Substitutions in an antibody Fv against an actinomycete carrier domain-containing protein

The starting design is a 223-residue antibody Fv, modelled against a carrier domain-containing protein from Actinomycetes. Every structure and binding outcome here is a computer prediction, and none comes from an experiment.

Target sequence: MMSAQSPEAIIQAHWCDVLGVEEALPEDGFFELGGHSLLAIELLERIESELGIEIPADVLFVEGTLSAVLNAAGKAMAQ

Starting design: VH: EVQLVESGGGLVQPGKSLKLSCEASGFTFSTFGMHWVRQAPGRGLESVAYISGSSSNIKYADAVKGRFTVSRDNAKNLLFLQMNILKSEDTAMYYCARFQLNNDYWGQGTMVTVSS VL: DIQMTQSPSSLPASLGDRVTINCQASQDIGNALNWYQQKPGKAPKLLIYYASFLQDGVPSRFSGSGSGRDSSFTISSLESEDIGSYYCQQHKSSLFTFGPGTKLEIK

Computed backbone of the complex, before any changes:
Amino acid sequence: MMSAQSPEAIIQAHWCDVLGVEEALPEDGFFELGGHSLLAIELLERIESELGIEIPADVLFVEGTLSAVLNAAGKAMAQ
Amino acid sequence: EVQLVESGGGLVQPGKSLKLSCEASGFTFSTFGMHWVRQAPGRGLESVAYISGSSSNIKYADAVKGRFTVSRDNAKNLLFLQMNILKSEDTAMYYCARFQLNNDYWGQGTMVTVSS
Amino acid sequence: DIQMTQSPSSLPASLGDRVTINCQASQDIGNALNWYQQKPGKAPKLLIYYASFLQDGVPSRFSGSGSGRDSSFTISSLESEDIGSYYCQQHKSSLFTFGPGTKLEIK
């Protein structure tokens, strides 16, 4: 079970749950793993609800990788 | 340190308007969604409104939809709650809050009393 | 809005009792549920997050469990400092909702 203590672990858990996959690697692509726009919106809403930060939609729709999401979240929280 | 300070509460007659403010400091205000939560005297907690960092996602409790407007000024680190058509049931302590996992920050609250 | 209910609304108990408070959500919230304690005149204090994780500085006699629609909160042995009101709160949606509260009193 992923720890609820770190923001990265929270994001990874929601990524896996939304996509229905068992693990999350930084280079994984959201849409290549079967994601679509409704699931992308759900993932971003979950992150916002849990972490209190807004991830710009183009992080997923343009870049699309887990590492891009993690980097965007890290920048928002470090600010 | 994170600080949230509400202001603008007071005594107001039913049907009138009041605008609450919350000044934020100690964090990058524009990146965090903000919440208004109220508590009527002797009653439980009730979420009122949510606004995302960019203001692109705004949500209201059913009880205040159409009467209250949440907004923010990220350049000034200010969160607002415009309360129109106030009713006696809106009487409560109003808190601004930032929630992040287990890191909850609450202001001291500002009291709104709606009475003839 | 995701509606939350709690039972009981009032809970008289004796020191040393095991007390349990239940919470139900109107829809599946997974484990996106917190428990708060509130003393009169004070801001709420987070005790349990993600249904079962204990907040730092909170005594181990407090615990939580559950997922989906049903969650519970337990104090294994009631102490006098535990008197107050307890609220569950869902965080599945960015508009959080709270349960109506449970007032815990010494009988």

Residues are numbered sequentially along each chain, not by an antibody convention. The Fv sits over target residues E45 to E54, the end of a helix and the loop after it, a stretch with four glutamates. CDR-H2 faces target E45, E48 and E54, while CDR-L3 meets target S49 and E50. VH G33 and VH L101 make backbone-to-backbone hydrogen bonds with target G52 and E50, respectively. At the edges, CDR-H1 reaches the target's C-terminus and CDR-L2 its N-terminus. Each mutant is built on and compared with the best design so far, called the template.

The first mutant is VH S54D, in CDR-H2, where the serine hydrogen-bonds to target E54 through both backbone and side chain. This substitution is expected to weaken the complex greatly, and it is dropped. The mutant has no reliable modelled placement on the target, so its contacts are unknown. The likely trouble is that a hydrogen-bond donor becomes a negative charge beside a glutamate.

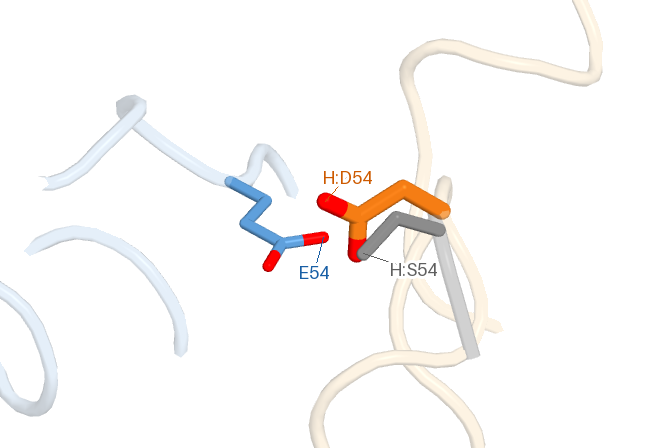
VH S54D laid onto the template's pose near target E54, with the old side chain gray, the new one orange and the target's residues blue. The close-ups each come from a single predicted structure, whose polar contacts are dashed; a bond that most other predictions lack is treated as absent in the text.

VH Q100A shortens a CDR-H3 glutamine that lies against target L51 and hydrogen-bonds to its backbone. Versus the template, this mutant is predicted to be the stronger binder, and it becomes the new template. The alanine only grazes target E50, L51 and G52, while neighbouring VH L101 gains contact with target P7. Several hydrogen bonds disappear, so the contacts do not readily explain the gain. A smaller residue may let the loop settle more comfortably.

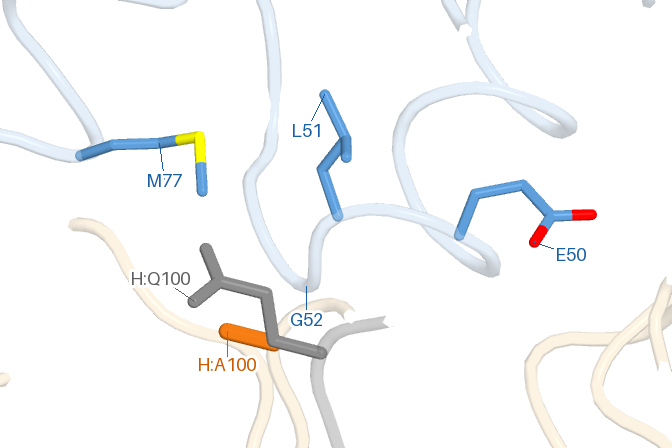
VH Q100A with target E50, L51, G52 and M77.

The next mutant pairs VH S52D with VL F53Y. The CDR-H2 serine lightly touches target E48 and E54, and the CDR-L2 phenylalanine rests on target S3, A4 and Q5. From the prediction, I'd call the pair a heavy loss for binding, and the template stays. No dependable pose emerges. An aspartate near two glutamates is the natural suspect, although this mutant cannot separate the two substitutions.

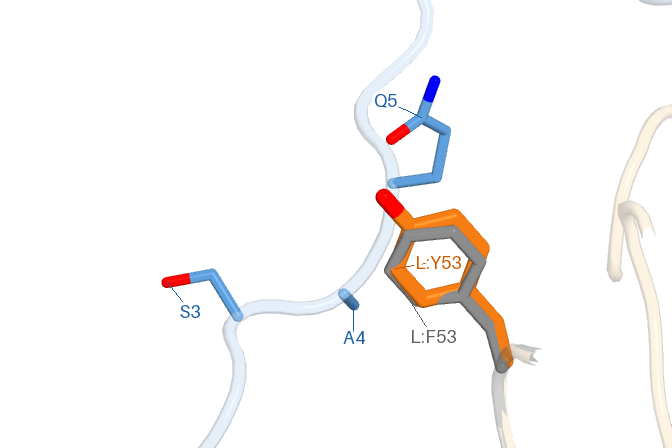
VL F53Y laid onto the template's pose, with target S3, A4 and Q5.

VH N102R replaces a CDR-H3 asparagine that has no consistent contact with the target. Taken on its own, it appears to disfavor predicted binding strongly, and it is not kept. The mutant cannot be placed with confidence, so no contacts explain the result. The long, charged arginine may crowd the interface or change the loop's shape.

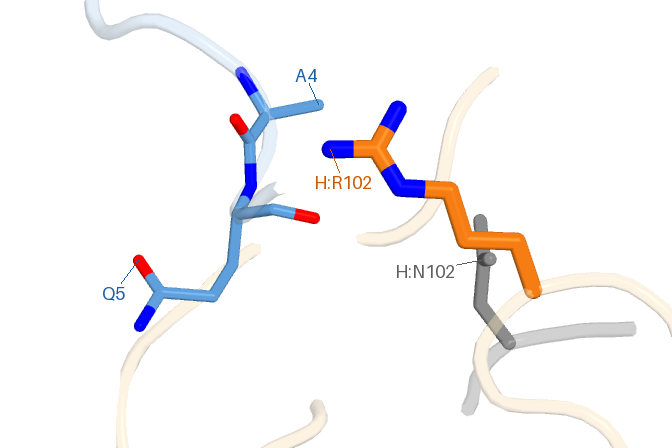
VH N102R laid onto the template's pose, with target A4 and Q5.

VL H91S and VL S94T both fall in CDR-L3. The histidine hydrogen-bonds to target E50 and, through its backbone, to target S49, which the serine also lies against. The computed result is tighter binding, and both substitutions enter the template. VL S91 keeps both hydrogen bonds. VL T94 bonds to target E45 and fits against target E45, E48 and S49. Threonine's extra methyl group may improve the fit along the helix, but the credit belongs to the pair.

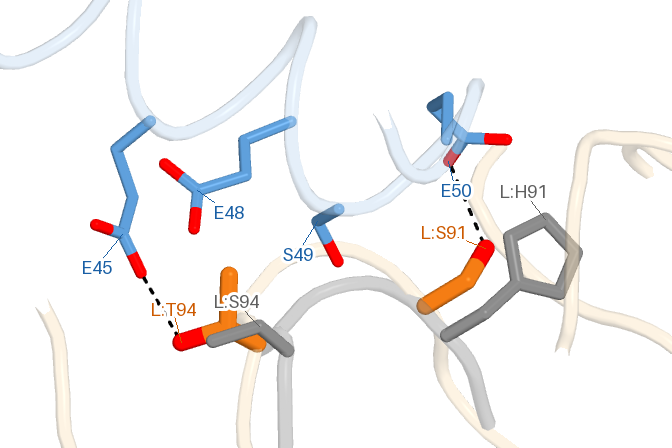
VL S94T and VL H91S with target E45, E48, S49 and E50.

VH L101G, VL S52R and VL L54V come together. The CDR-H3 leucine nestles against target P7, I10 and L51. In CDR-L2, VL S52 brushes target M2 and VL L54 rests on it. The combination is expected to weaken the complex greatly, so the template stands. The glycine keeps the backbone bond to target E50 but loses the hydrophobic packing, the arginine finds no steady partner, and the valine just reaches target S3. VL Y50 also loses target I10. Reduced packing across two loops could be responsible, but no single substitution can be blamed.

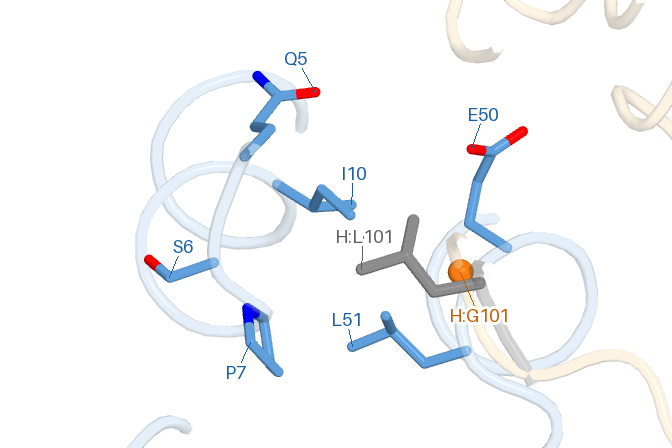
VH L101G with target Q5, S6, P7, I10, E50 and L51.

Another mutant combines VH S56A, VH N57D and VL L54Y. In CDR-H2, the serine hydrogen-bonds to target E54 and the asparagine to target E45 and E48, while the VL leucine contacts target M2. Versus the template, this is predicted to be a much weaker binder, and it is set aside. The alanine has no hydroxyl to offer, the aspartate sits close to the like-charged target E48, and the tyrosine lies on target M1. Losing two donors while adding repulsion is the likeliest explanation.

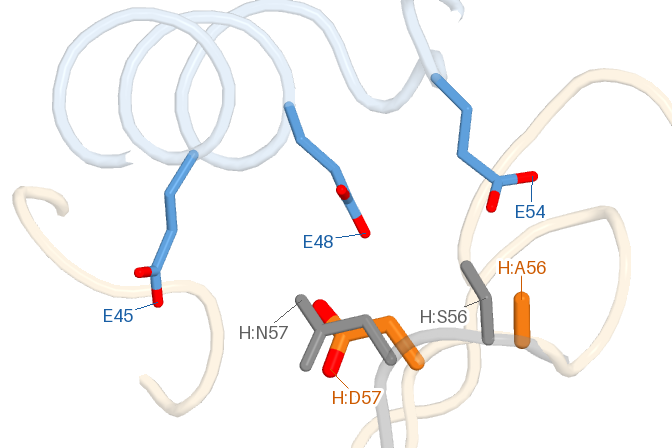
VH N57D and VH S56A with target E45, E48 and E54.

VH S52K, VH S56D and VH F99I change CDR-H2 and CDR-H3 together. VH S52 skims target E48 and E54, VH S56 hydrogen-bonds to target E54, and VH F99 makes slight contact with target L51 and G52. I'd call this a large predicted loss for binding, and none of it carries forward. There is no trustworthy pose to inspect. Lysine might seem suited to the glutamates, but it arrives with another aspartate in CDR-H2, and either its bulk or the loss of the phenyl ring could also hurt.

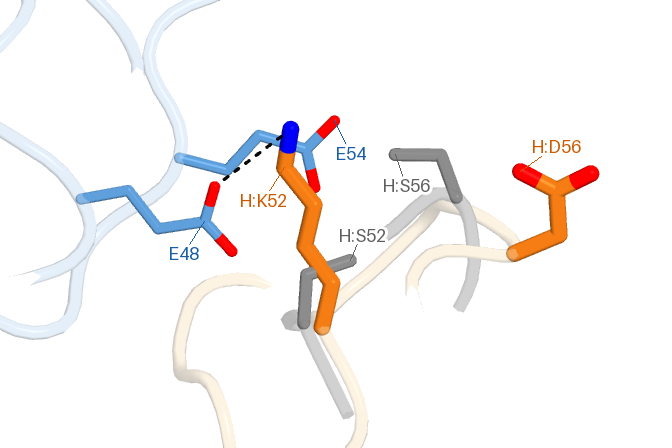
VH S52K and VH S56D with target E48 and E54.

Next come VL F53Y, VL K92F and VL F96H. VL F53 covers target S3, A4 and Q5. In CDR-L3, VL K92 is near the likewise positive target R46, and VL F96 touches target S49. Binding is computed to be tighter, and all three join the template. The tyrosine keeps its packing and adds a hydrogen bond to target Q5, the phenylalanine lies against target R46, and the histidine bonds to the backbone of target S49. Any of these could contribute. Since VL F53Y is acceptable here, VH S52D looks more likely to have caused that earlier pair's loss.

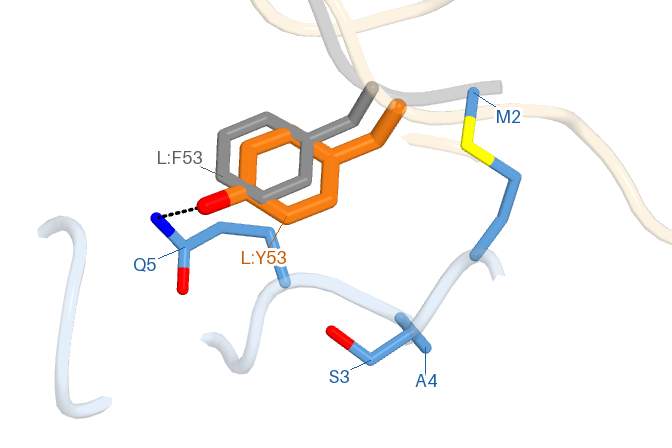
VL F53Y with target M2, S3, A4 and Q5.

VH T31N is paired with the reversion VL F92K. The CDR-H1 threonine hydrogen-bonds to the backbone of target A76, and the phenylalanine leans on target R46. Taken as a pair, they appear about neutral for predicted binding, and the template is unchanged. The asparagine makes the same bond, and the lysine again sits near target R46, with its backbone bonded to target S49. This suggests that removing that charge was not the main source of the preceding gain.

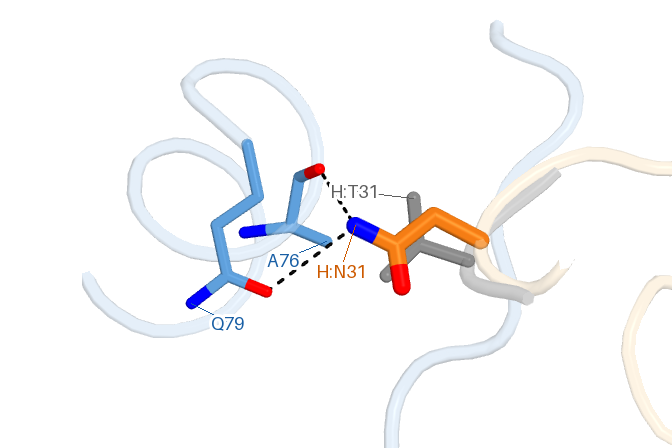
VH T31N with target A76 and Q79.

VH G33R comes with VL Y53I. The CDR-H1 glycine pairs backbone to backbone with target G52, while the tyrosine covers target S3 to Q5 and hydrogen-bonds to that glutamine. These substitutions are expected to weaken the complex greatly, and neither is kept. The arginine retains the backbone bond and forms salt bridges with target E45 and E48. However, VH Y50 and VH N57 lose their bonds to target E48, and VH K59 loses its bridge to target E45. The isoleucine keeps only packing with target A4 and Q5. The arginine seems to displace existing partners, which shows why a new salt bridge need not be a net gain, though losing the tyrosine may matter too.

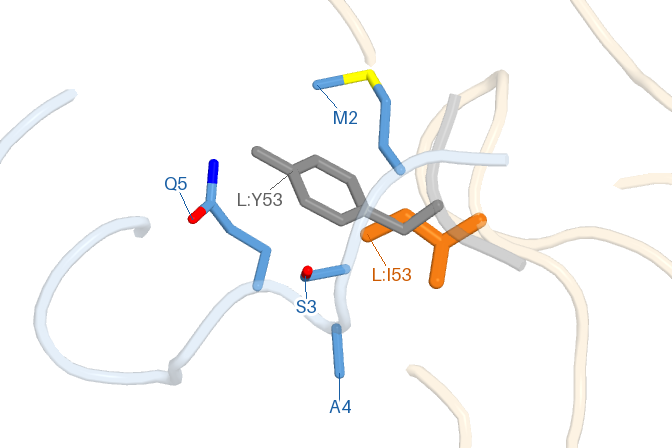
VL Y53I with target M2, S3, A4 and Q5.

VH F32Y and VL S91T add a hydroxyl and a methyl group, respectively. The CDR-H1 phenylalanine sits against target I53, and the serine bonds to target S49 and E50. Versus the template, this mutant is predicted to bind about equally well, and it is not adopted. The tyrosine contacts target G52 as well as I53, and the threonine preserves both bonds. Each new residue probably does much the same job as the old one.

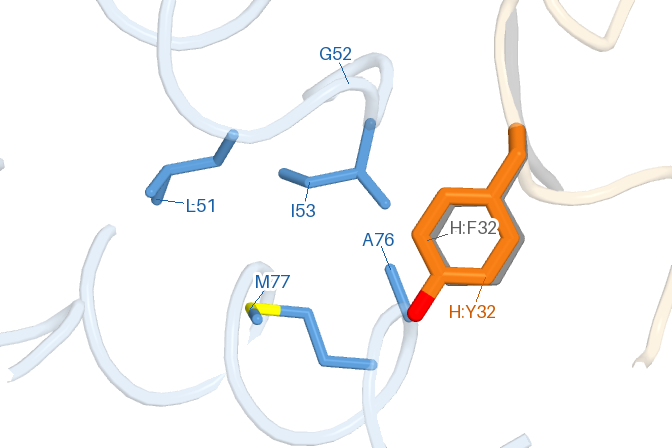
VH F32Y with target L51, G52, I53, A76 and M77.

VH T31N and VH L101G now appear together. The threonine bonds to the backbone of target A76, and the leucine covers target P7, I10 and L51. On the prediction, I'd call this pair roughly neutral for binding, and the template stays. The bonds to the backbones of target A76 and E50 survive, while the leucine's packing and some polar contacts elsewhere are lost. New packing may compensate: VH F32 on target M77, VH A100 on target L51 and VL Y50 on target A13. The leucine is thus dispensable in this setting, and the earlier loss involving VH L101G probably depended on the accompanying substitutions or the older template.

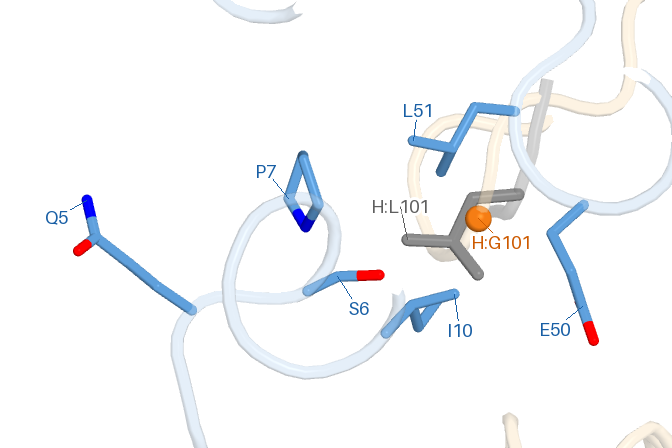
VH L101G with target Q5, S6, P7, I10, E50 and L51.

VH D104H is combined with VL A32S. The CDR-H3 aspartate has no lasting target contact, and the CDR-L1 alanine only just meets target E50. The computation gives tighter binding, and both pass into the template. The serine hydrogen-bonds to target E50, while the histidine still has no steady partner on the target. Another donor for a glutamate is the visible explanation, but removing a negative charge near an acidic target could also help, and the two effects are not separated.

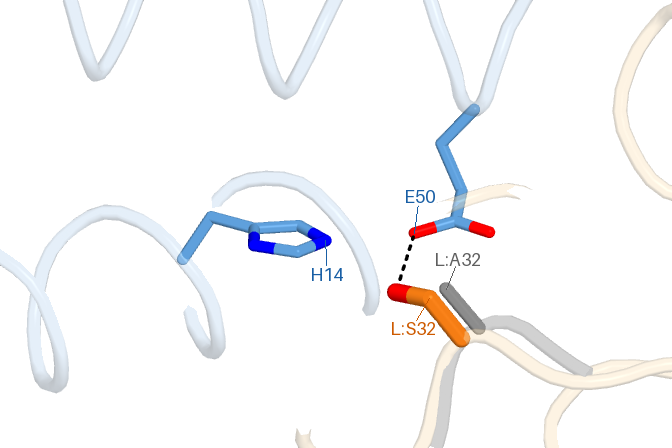
VL A32S with target H14 and E50.

VL L54T and VL S91Q replace a leucine that now only grazes target M2 and S3 and a serine bonded to target S49 and E50. Taken together, they appear to leave predicted binding about the same, and neither is carried forward. The threonine brushes target M2. The glutamine keeps the bond to target S49, lies against target E50 and bonds to that glutamate's backbone instead of its side chain, plausibly an even exchange.

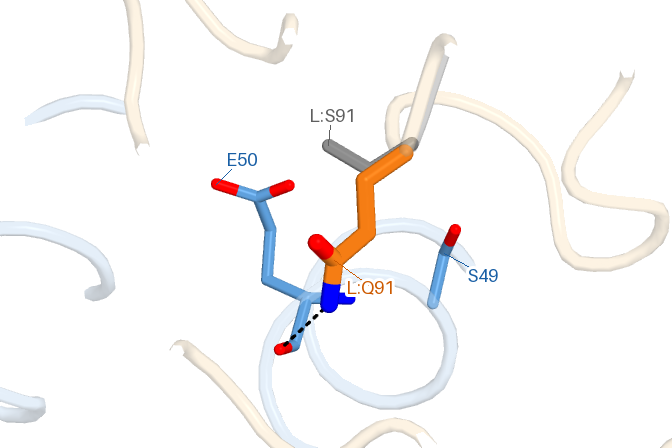
VL S91Q with target S49 and E50.

The best design overall carries VH Q100A and D104H with VL A32S, F53Y, H91S, K92F, S94T and F96H. It is predicted to bind far better than the starting design, and its interface is modelled with confidence.

Final design: VH: EVQLVESGGGLVQPGKSLKLSCEASGFTFSTFGMHWVRQAPGRGLESVAYISGSSSNIKYADAVKGRFTVSRDNAKNLLFLQMNILKSEDTAMYYCARFALNNHYWGQGTMVTVSS VL: DIQMTQSPSSLPASLGDRVTINCQASQDIGNSLNWYQQKPGKAPKLLIYYASYLQDGVPSRFSGSGSGRDSSFTISSLESEDIGSYYCQQSFSTLHTFGPGTKLEIK

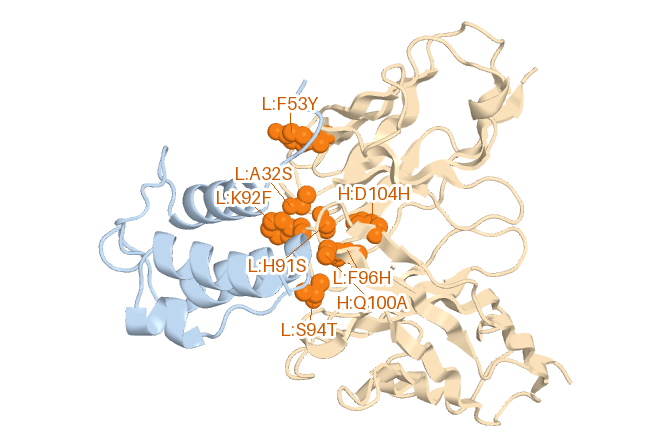
The whole final complex, with the target pale blue, the binder pale orange and the side chains that differ from the start as orange spheres.

The predictions favor a binder that surrounds the target's acidic stretch with hydrogen-bond donors. VH S52, S54 and S56 serve target E54, VH Y50 and N57 serve target E48, and VL S32 and S91 serve target E50, while VH K59 supplies a positive charge for target E45. Around target S49, the favored combination includes threonine at VL 94 and histidine at VL 96. Alanine is preferred to glutamine at VH 100, the only gain traced to a single substitution.

Packing completes the modelled interface, with an aromatic ring at VH 32 on target I53, tyrosine at VL 53 along the target's N-terminus, and VH L101 on target P7, I10 and L51. That leucine can be spared in at least one setting, and VH 31, VL 91 and VL 92 also tolerate some change.

Above all, the predictions argue against negative charge in CDR-H2: every mutant with a new aspartate there fares far worse, although only VH S54D is tested alone. They also disfavor arginine at VH 102 and, less certainly, at VH 33, where glycine leaves the target's glutamates to their existing partners.